Q: The target is a polyketide cyclase from Pseudomonadota.

Target sequence: MFNLGSREPVIAKARILIERPPAEIFRYLGDGFFENYPKWSPEVIELERITDGALKLGTIARQVRIDQGRRTETRFTINVYERDKRLGFAGVSDPFRCTYELREINSGKSAELIFTFELSEIQIFMRPFEKLIRVVVQEGAERTVRNLKQLTEAGKQAAASSNASSH

Starting binder: MTKEEAEKLAKKIFSEIVKEAKEIEDKGDEEKGKKLRKELDKDEEFLLNLPELDKKEVKKIWKQLFRLVDLIINAIKKQKKKKKKKK

Co-folded model of the target and the binder:
């Protein structure tokens, strides 16, 4: 019925310096993914492990999000998993993907977090609104890296203190 | 009604919604945005009750229209907040 066609993807990137080693950050965002993802993305109100076991390449999960008052339910899969370096996931049936990349800095005492969000399928009818979409996704990306910095740097040793009292 | 006629009607409704959404964004008209949001509900219900149409396709497209209109309304609200703070 509607043949809307695709356009070039919309990509947003944000970067931030986190004063913690990459391994510590990756324990928070990777090893602790199912406990912590709703904390750095408060729009996620439900998060369910579909594939049993530790988070790994190919893990499938289900999330429910409230974005601007709109409830959506999506499944996504871990499509990038490189311990202490990269974590990424993509919608199973939805045209989004995101990647968290950690670059070692200051002899491993700090990391640059690079977050990339991509909408790979943008319908032709959305063309007049591309600027609006880019502003919104960029603001979300910036908020994501700021939230992760705050959460991972909390307390004297984020991994020790934050994990013990993790929400 | 034939399948062709139902699809043509759905495309017309869709086209008018997109045009109206762009006008609302350009003018920053929050009240028209809220009215369009309600119109989306009625139009989706109407189309889902046409047996000639693919219900999954209608739901998929209307999901995107709801997201678009909500993004526009929120952008207008943010602009109003910024102007009030400056005053």

A: Every structure here, and every gain, loss or tie in binding, is a computational estimate rather than a measurement.

Q: The starting binder is our template. Its K11 lies against target M1 and F2, K22 against target P128 and F129, and D54 grazes target M1. Is K11S+K22V+D54S likely to hurt the interaction?

A: Yes, it likely hurts badly. No reliable pose emerges. Both lysines also hydrogen-bonded to the target's backbone, which shorter replacements may not reach.

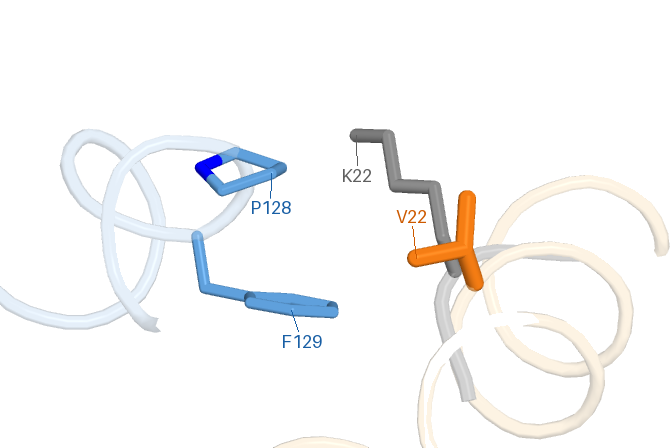
K22V overlaid on the earlier pose near target P128 and F129, with the old side chain gray, the new one orange and target residues blue. In every panel, a dashed line is a polar contact in that particular model; some don't hold up in repeat predictions, and the text doesn't count them.

Q: Binder E25 rests on target L132, L71 on target V136, and D54 brushes target M1. Does E25I+D54E+L71V strengthen, weaken or preserve binding?

A: It weakens it greatly, by this estimate. The mutant's placement is too uncertain to assign contacts or single out an edit.

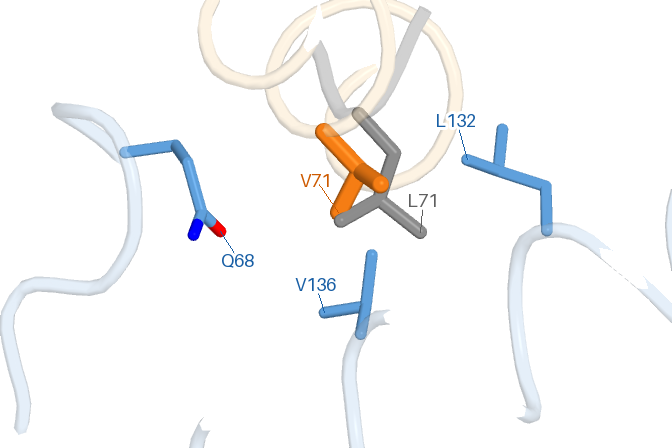
L71V with target Q68, L132 and V136.

Q: Does L71M alone, at that contact with target V136, retain, exceed or fall short of the template's binding?

A: It is predicted to exceed it, and becomes the template. M71 reaches target L132 and I133 as well as V136, so a longer, flexible side chain probably fits this hydrophobic helix face better.

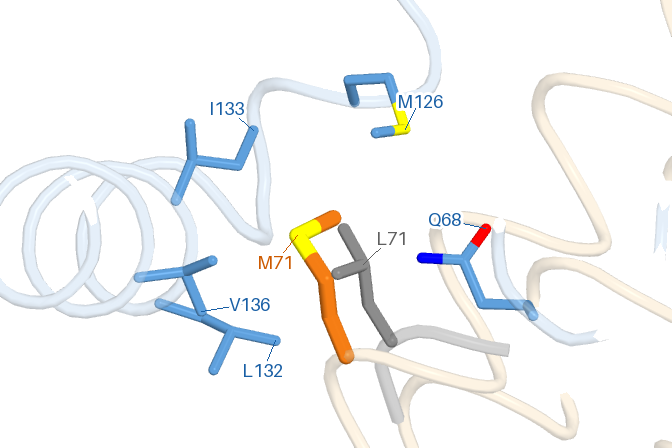
L71M with target L132, I133 and V136.

Q: Binder K22 hydrogen-bonds to the backbone of target P128 and leans on target F129. Does K22A leave binding unchanged?

A: No, predicted binding drops sharply, with no dependable pose. Alanine lacks both lysine's long hydrocarbon stem and its amine, and either loss could matter.

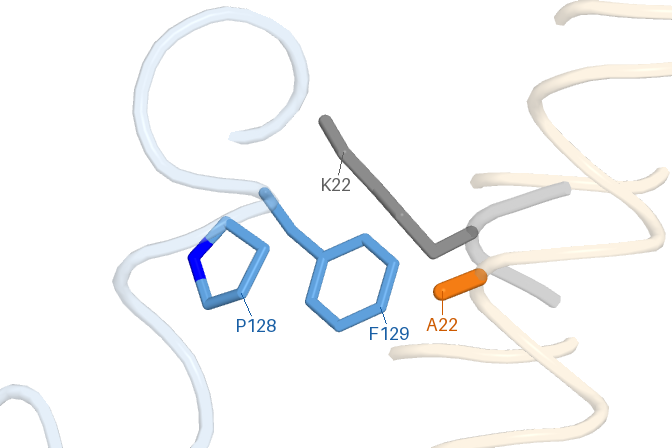
K22A with target P128 and F129.

Q: Binder Q64 touches target F125, R67 skims target D67 and Q68, and M71 covers target L132, I133 and V136. True or false: Q64Y+R67N+M71I would boost affinity.

A: False; predicted affinity goes down. Y64 keeps target F125 and hydrogen-bonds to target Q123, but N67 makes no lasting contact and I71 keeps only target L132. Losing methionine's reach may contribute.

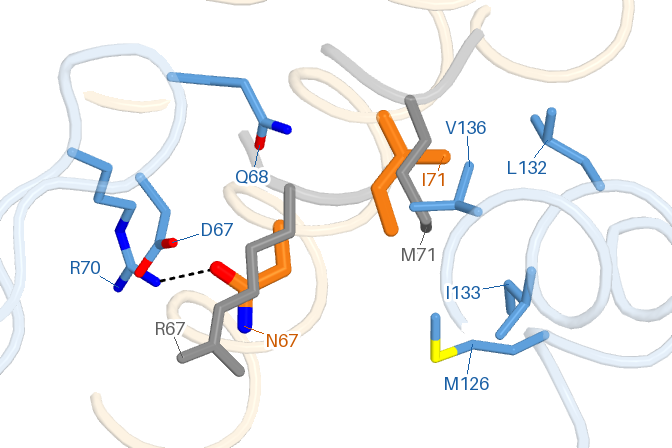
M71I and R67N with target D67, Q68, L132, I133 and V136.

Q: Binder E45 has no stable target contact, and D70 just brushes target Q68. Does E45K+D70Q hold on more tightly?

A: Seemingly yes, in the prediction, and it becomes the template. Q70 settles against target Q68, while K45 stays clear. Binder D41 gains a salt bridge to target R70, and K63 a hydrogen bond to target R71's backbone. Glutamine's extra length may help, though neither edit is isolated.

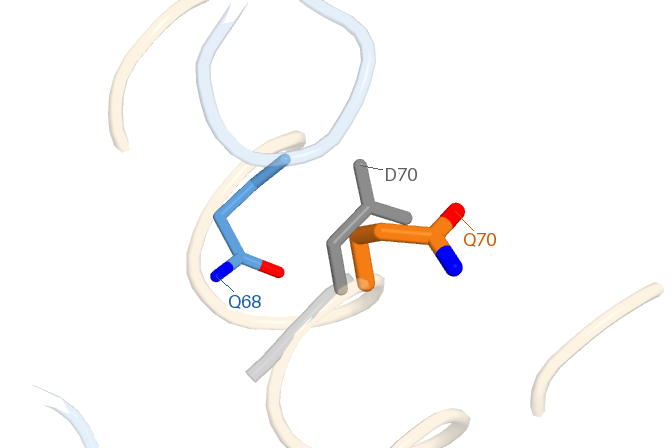
D70Q with target Q68.

Q: Binder F14 meets target F2 and F125, E57 target M1 and F2, F66 target G69 and R70, and I72 target F129 and L132. Is F14H+E57M+F66I+I72M likely to hurt?

A: Yes, severely, by prediction. No trustworthy pose remains. Several contact patches change at once, so the cause is unclear.

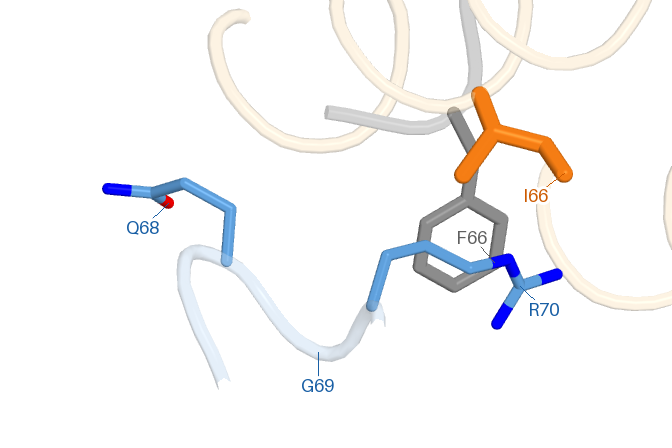
F66I overlaid on the earlier pose near target Q68, G69 and R70.

Q: Binder K63, F66 and R67 all touch target R70, with K63 hydrogen-bonding to target R71 and R67 to target T72. What is your estimate for K63L+F66L+R67I?

A: It weakens binding, by this estimate. L63 rests on target T72, L66 on target R70 and I67 on target Q68. Both hydrogen bonds disappear, which may be costly on this polar surface.

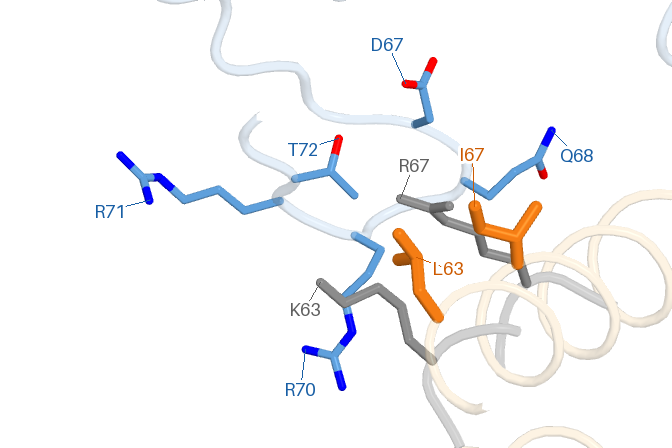
R67I and K63L with target Q68, R70, R71 and T72.

Q: Binder V18 sits on target F125, Q64 now hydrogen-bonds to target Q123, and A75 grazes target L132. How does V18I+Q64Y+A75S compare with the template?

A: Its predicted binding falls far short. I18 and S75 keep similar contacts, and Y64 lies against target Q123 and F125 without the hydrogen bond. Binder K63 loses target R70 and R71, perhaps reflecting a shifted fit.

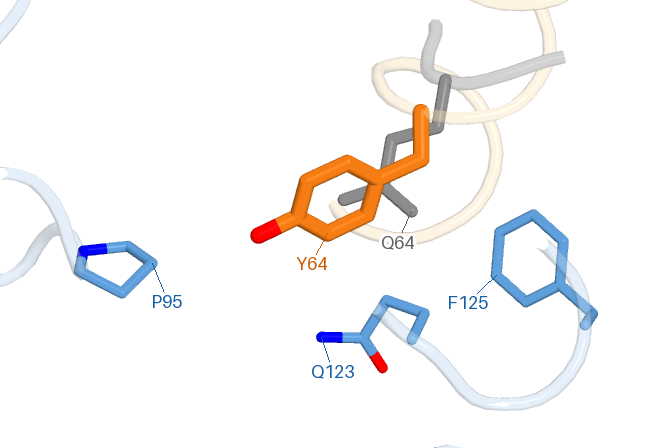
Q64Y with target Q123 and F125.

Q: Binder D41 pairs with target R70, I61 touches target F2, M71 spans target Q68, L132 and V136, and N74 hydrogen-bonds to target Q68. Does D41L+I61E+M71L+N74Y leave binding unchanged?

A: No, computed binding falls steeply. Y74 hydrogen-bonds to target E139, but L41 cannot form the salt bridge, E61 loses target F2, and L71 keeps only target V136. Those losses plausibly outweigh the gain.

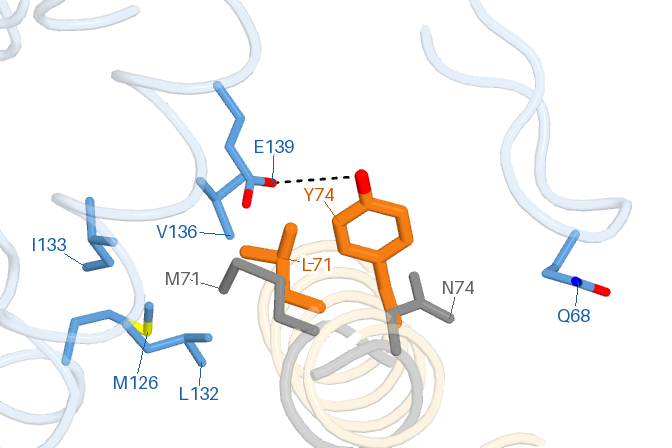
M71L and N74Y with target Q68, L132, V136 and E139.

Q: Binder K22 touches target P128 and F129, L68 target M126 and F129, and M71 target Q68, L132 and V136. True or false: K22R+L68I+M71L would boost affinity.

A: False; predicted affinity plunges, and no convincing pose forms. M71L reverses an earlier gain, and arginine may be a poor stand-in for K22 despite sharing its charge.

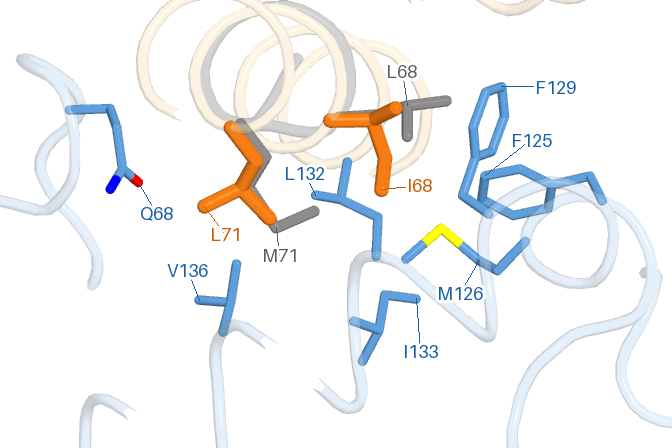
L68I and M71L with target M126, F129, L132 and V136.

Q: Binder D41 and K63 engage target R70, Q64 target Q123, and L68 target M126 and F129. Does D41E+K63L+Q64L+L68I grip more tightly?

A: Seemingly yes, as modelled, making it the template. L64 covers target F125 and M126, and I68 adds target F125, probably suiting that oily patch. L63 lies on target R70 and T72. E41 only grazes target R70, but binder E44 now pairs with it, and binder R67 with target D67. K63L and L68I both appeared in weaker mutants, so their companions evidently matter.

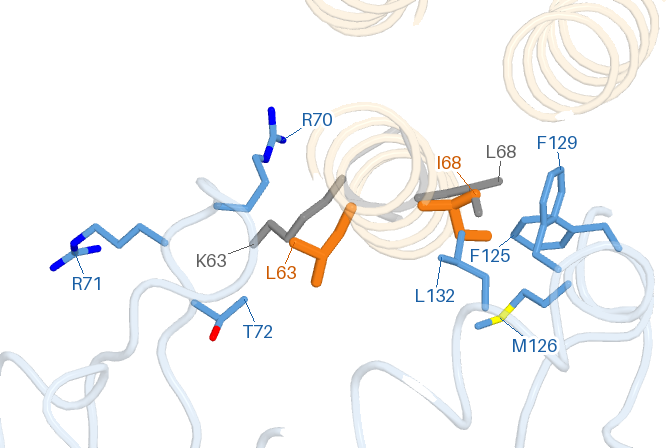
L68I and K63L with target R70, T72, F125, M126 and F129.

Q: Binder S15 has no regular contact, F66 touches target G69 and R70, I68 target F125, M126 and F129, and Q70 target Q68. Is S15A+F66Y+I68V+Q70E likely to hurt?

A: Yes, a large loss is predicted. A15 remains free, Y66 keeps target R70 and E70 keeps target Q68. V68 and binder L65 both lose target F125, so thinner hydrophobic packing may be involved.

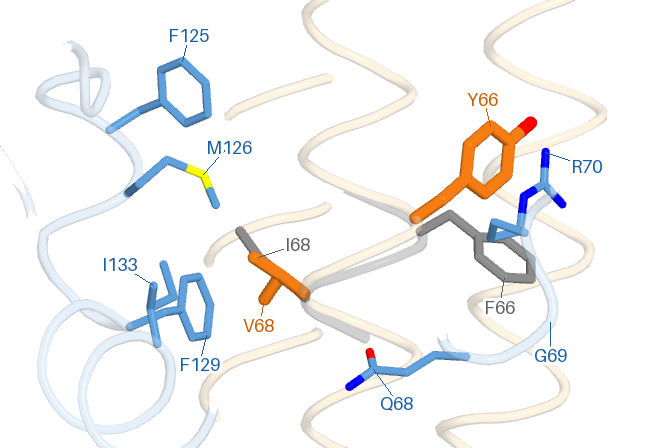
I68V and F66Y with target R70, F125, M126 and F129.

Q: Binder K11 touches target M1, E25 skims target P128, F129 and L132, and L65 meets target F125. Would K11Y+E25Y+L65Y strengthen, weaken or preserve binding?

A: It weakens it greatly, by this estimate. Y11 only brushes target M1 and F2, Y25 rests on target L132, and Y65 stays on target F125. Binder I68 slips off target F125, possibly because the bulky rings disturb the fit.

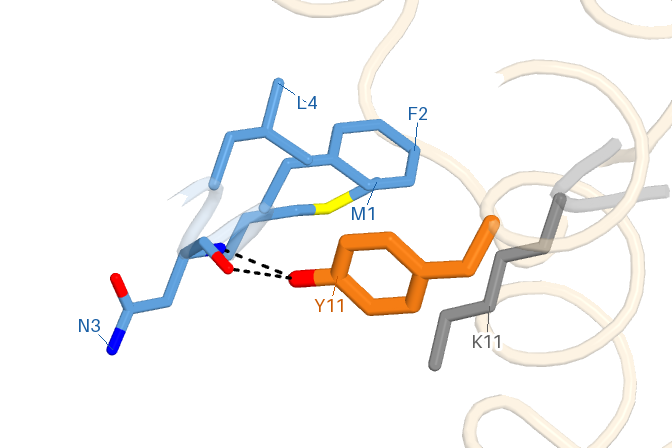
K11Y with target M1 and F2.

Q: Binder E25 lightly touches target P128, F129 and L132, and E57 hydrogen-bonds to the backbone of target M1 and F2. Does E25D+E57R retain, exceed or fall short of the template's binding?

A: It roughly retains it in the prediction, and the template stays. D25 grazes target F129, R57 has no steady contact, and binder K22 loses its hydrogen bond to target P128. Those bonds appear dispensable here.

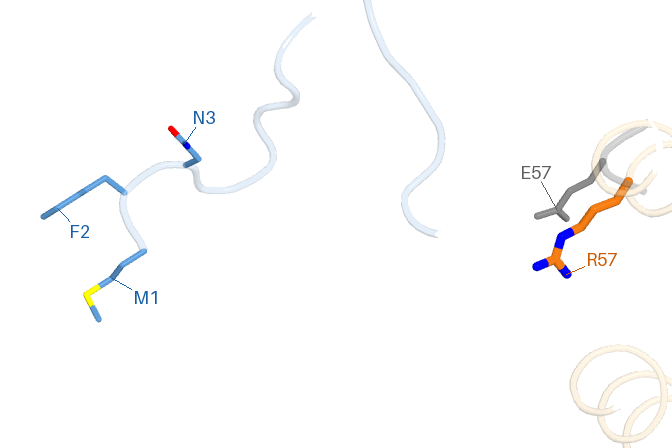
E57R with target M1, F2 and N3.

Q: Binder F14 touches target F2 and F125, S15 has no lasting partner, and F66 lies on target G69 and R70. Does F14V+S15A+F66L leave binding unchanged?

A: No, predicted binding goes up, and this becomes the template. V14 keeps target F125, L66 keeps target R70, and A15 stays free. Binder V18 regains target F125, and E41 replaces E44 in pairing with target R70. Alanine may steady the helix, but the contacts do not clearly explain the gain, and S15A and F66L also appeared in weaker mutants.

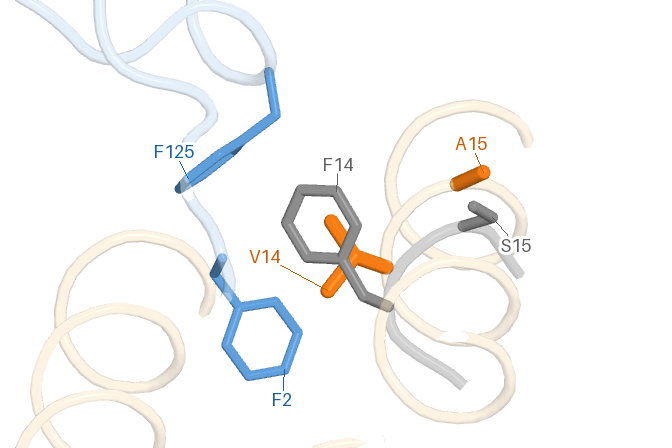
F14V and S15A with target F2 and F125.

Q: Which design is best overall?

A: That last mutant, predicted to bind far better than the start, with a confidently modelled interface. It carries F14V+S15A+D41E+E45K+K63L+Q64L+F66L+L68I+D70Q+L71M.

Final binder: MTKEEAEKLAKKIVAEIVKEAKEIEDKGDEEKGKKLRKELEKDEKFLLNLPELDKKEVKKIWLLLLRIVQMIINAIKKQKKKKKKKK

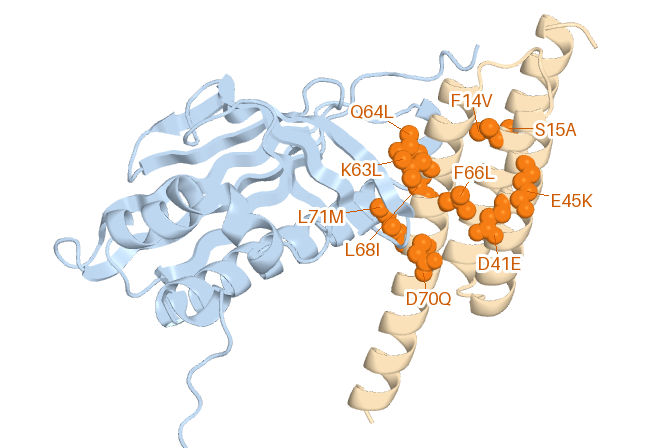
The final complex, with the target pale blue, the binder pale orange and side chains that differ from the start as orange spheres.

Q: What does this target want from a binder?

A: The predictions favor aliphatic side chains around target F125, M126 and F129, supplied by binder V14, V18, L64, L65, I68 and I72. The clearest single preferences are methionine at binder 71, spanning target L132, I133 and V136, and lysine at binder 22, beside target F129. Binder I61 gives target F2 a hydrophobic partner.

Along the target's polar stretch from D67 to T72, they favor binder R67 for a salt bridge and hydrogen bond, Q70 and N74 against target Q68, and an acid such as E41 near target R70, with L63 and L66 packing alongside. Binder K78 pairs with target E139.

They argue against replacing binder K22 or M71. With less certainty, since the edits came in groups, they also disfavor losing binder R67, putting a charge at 61, shrinking 68 to valine and adding tyrosines to the interface.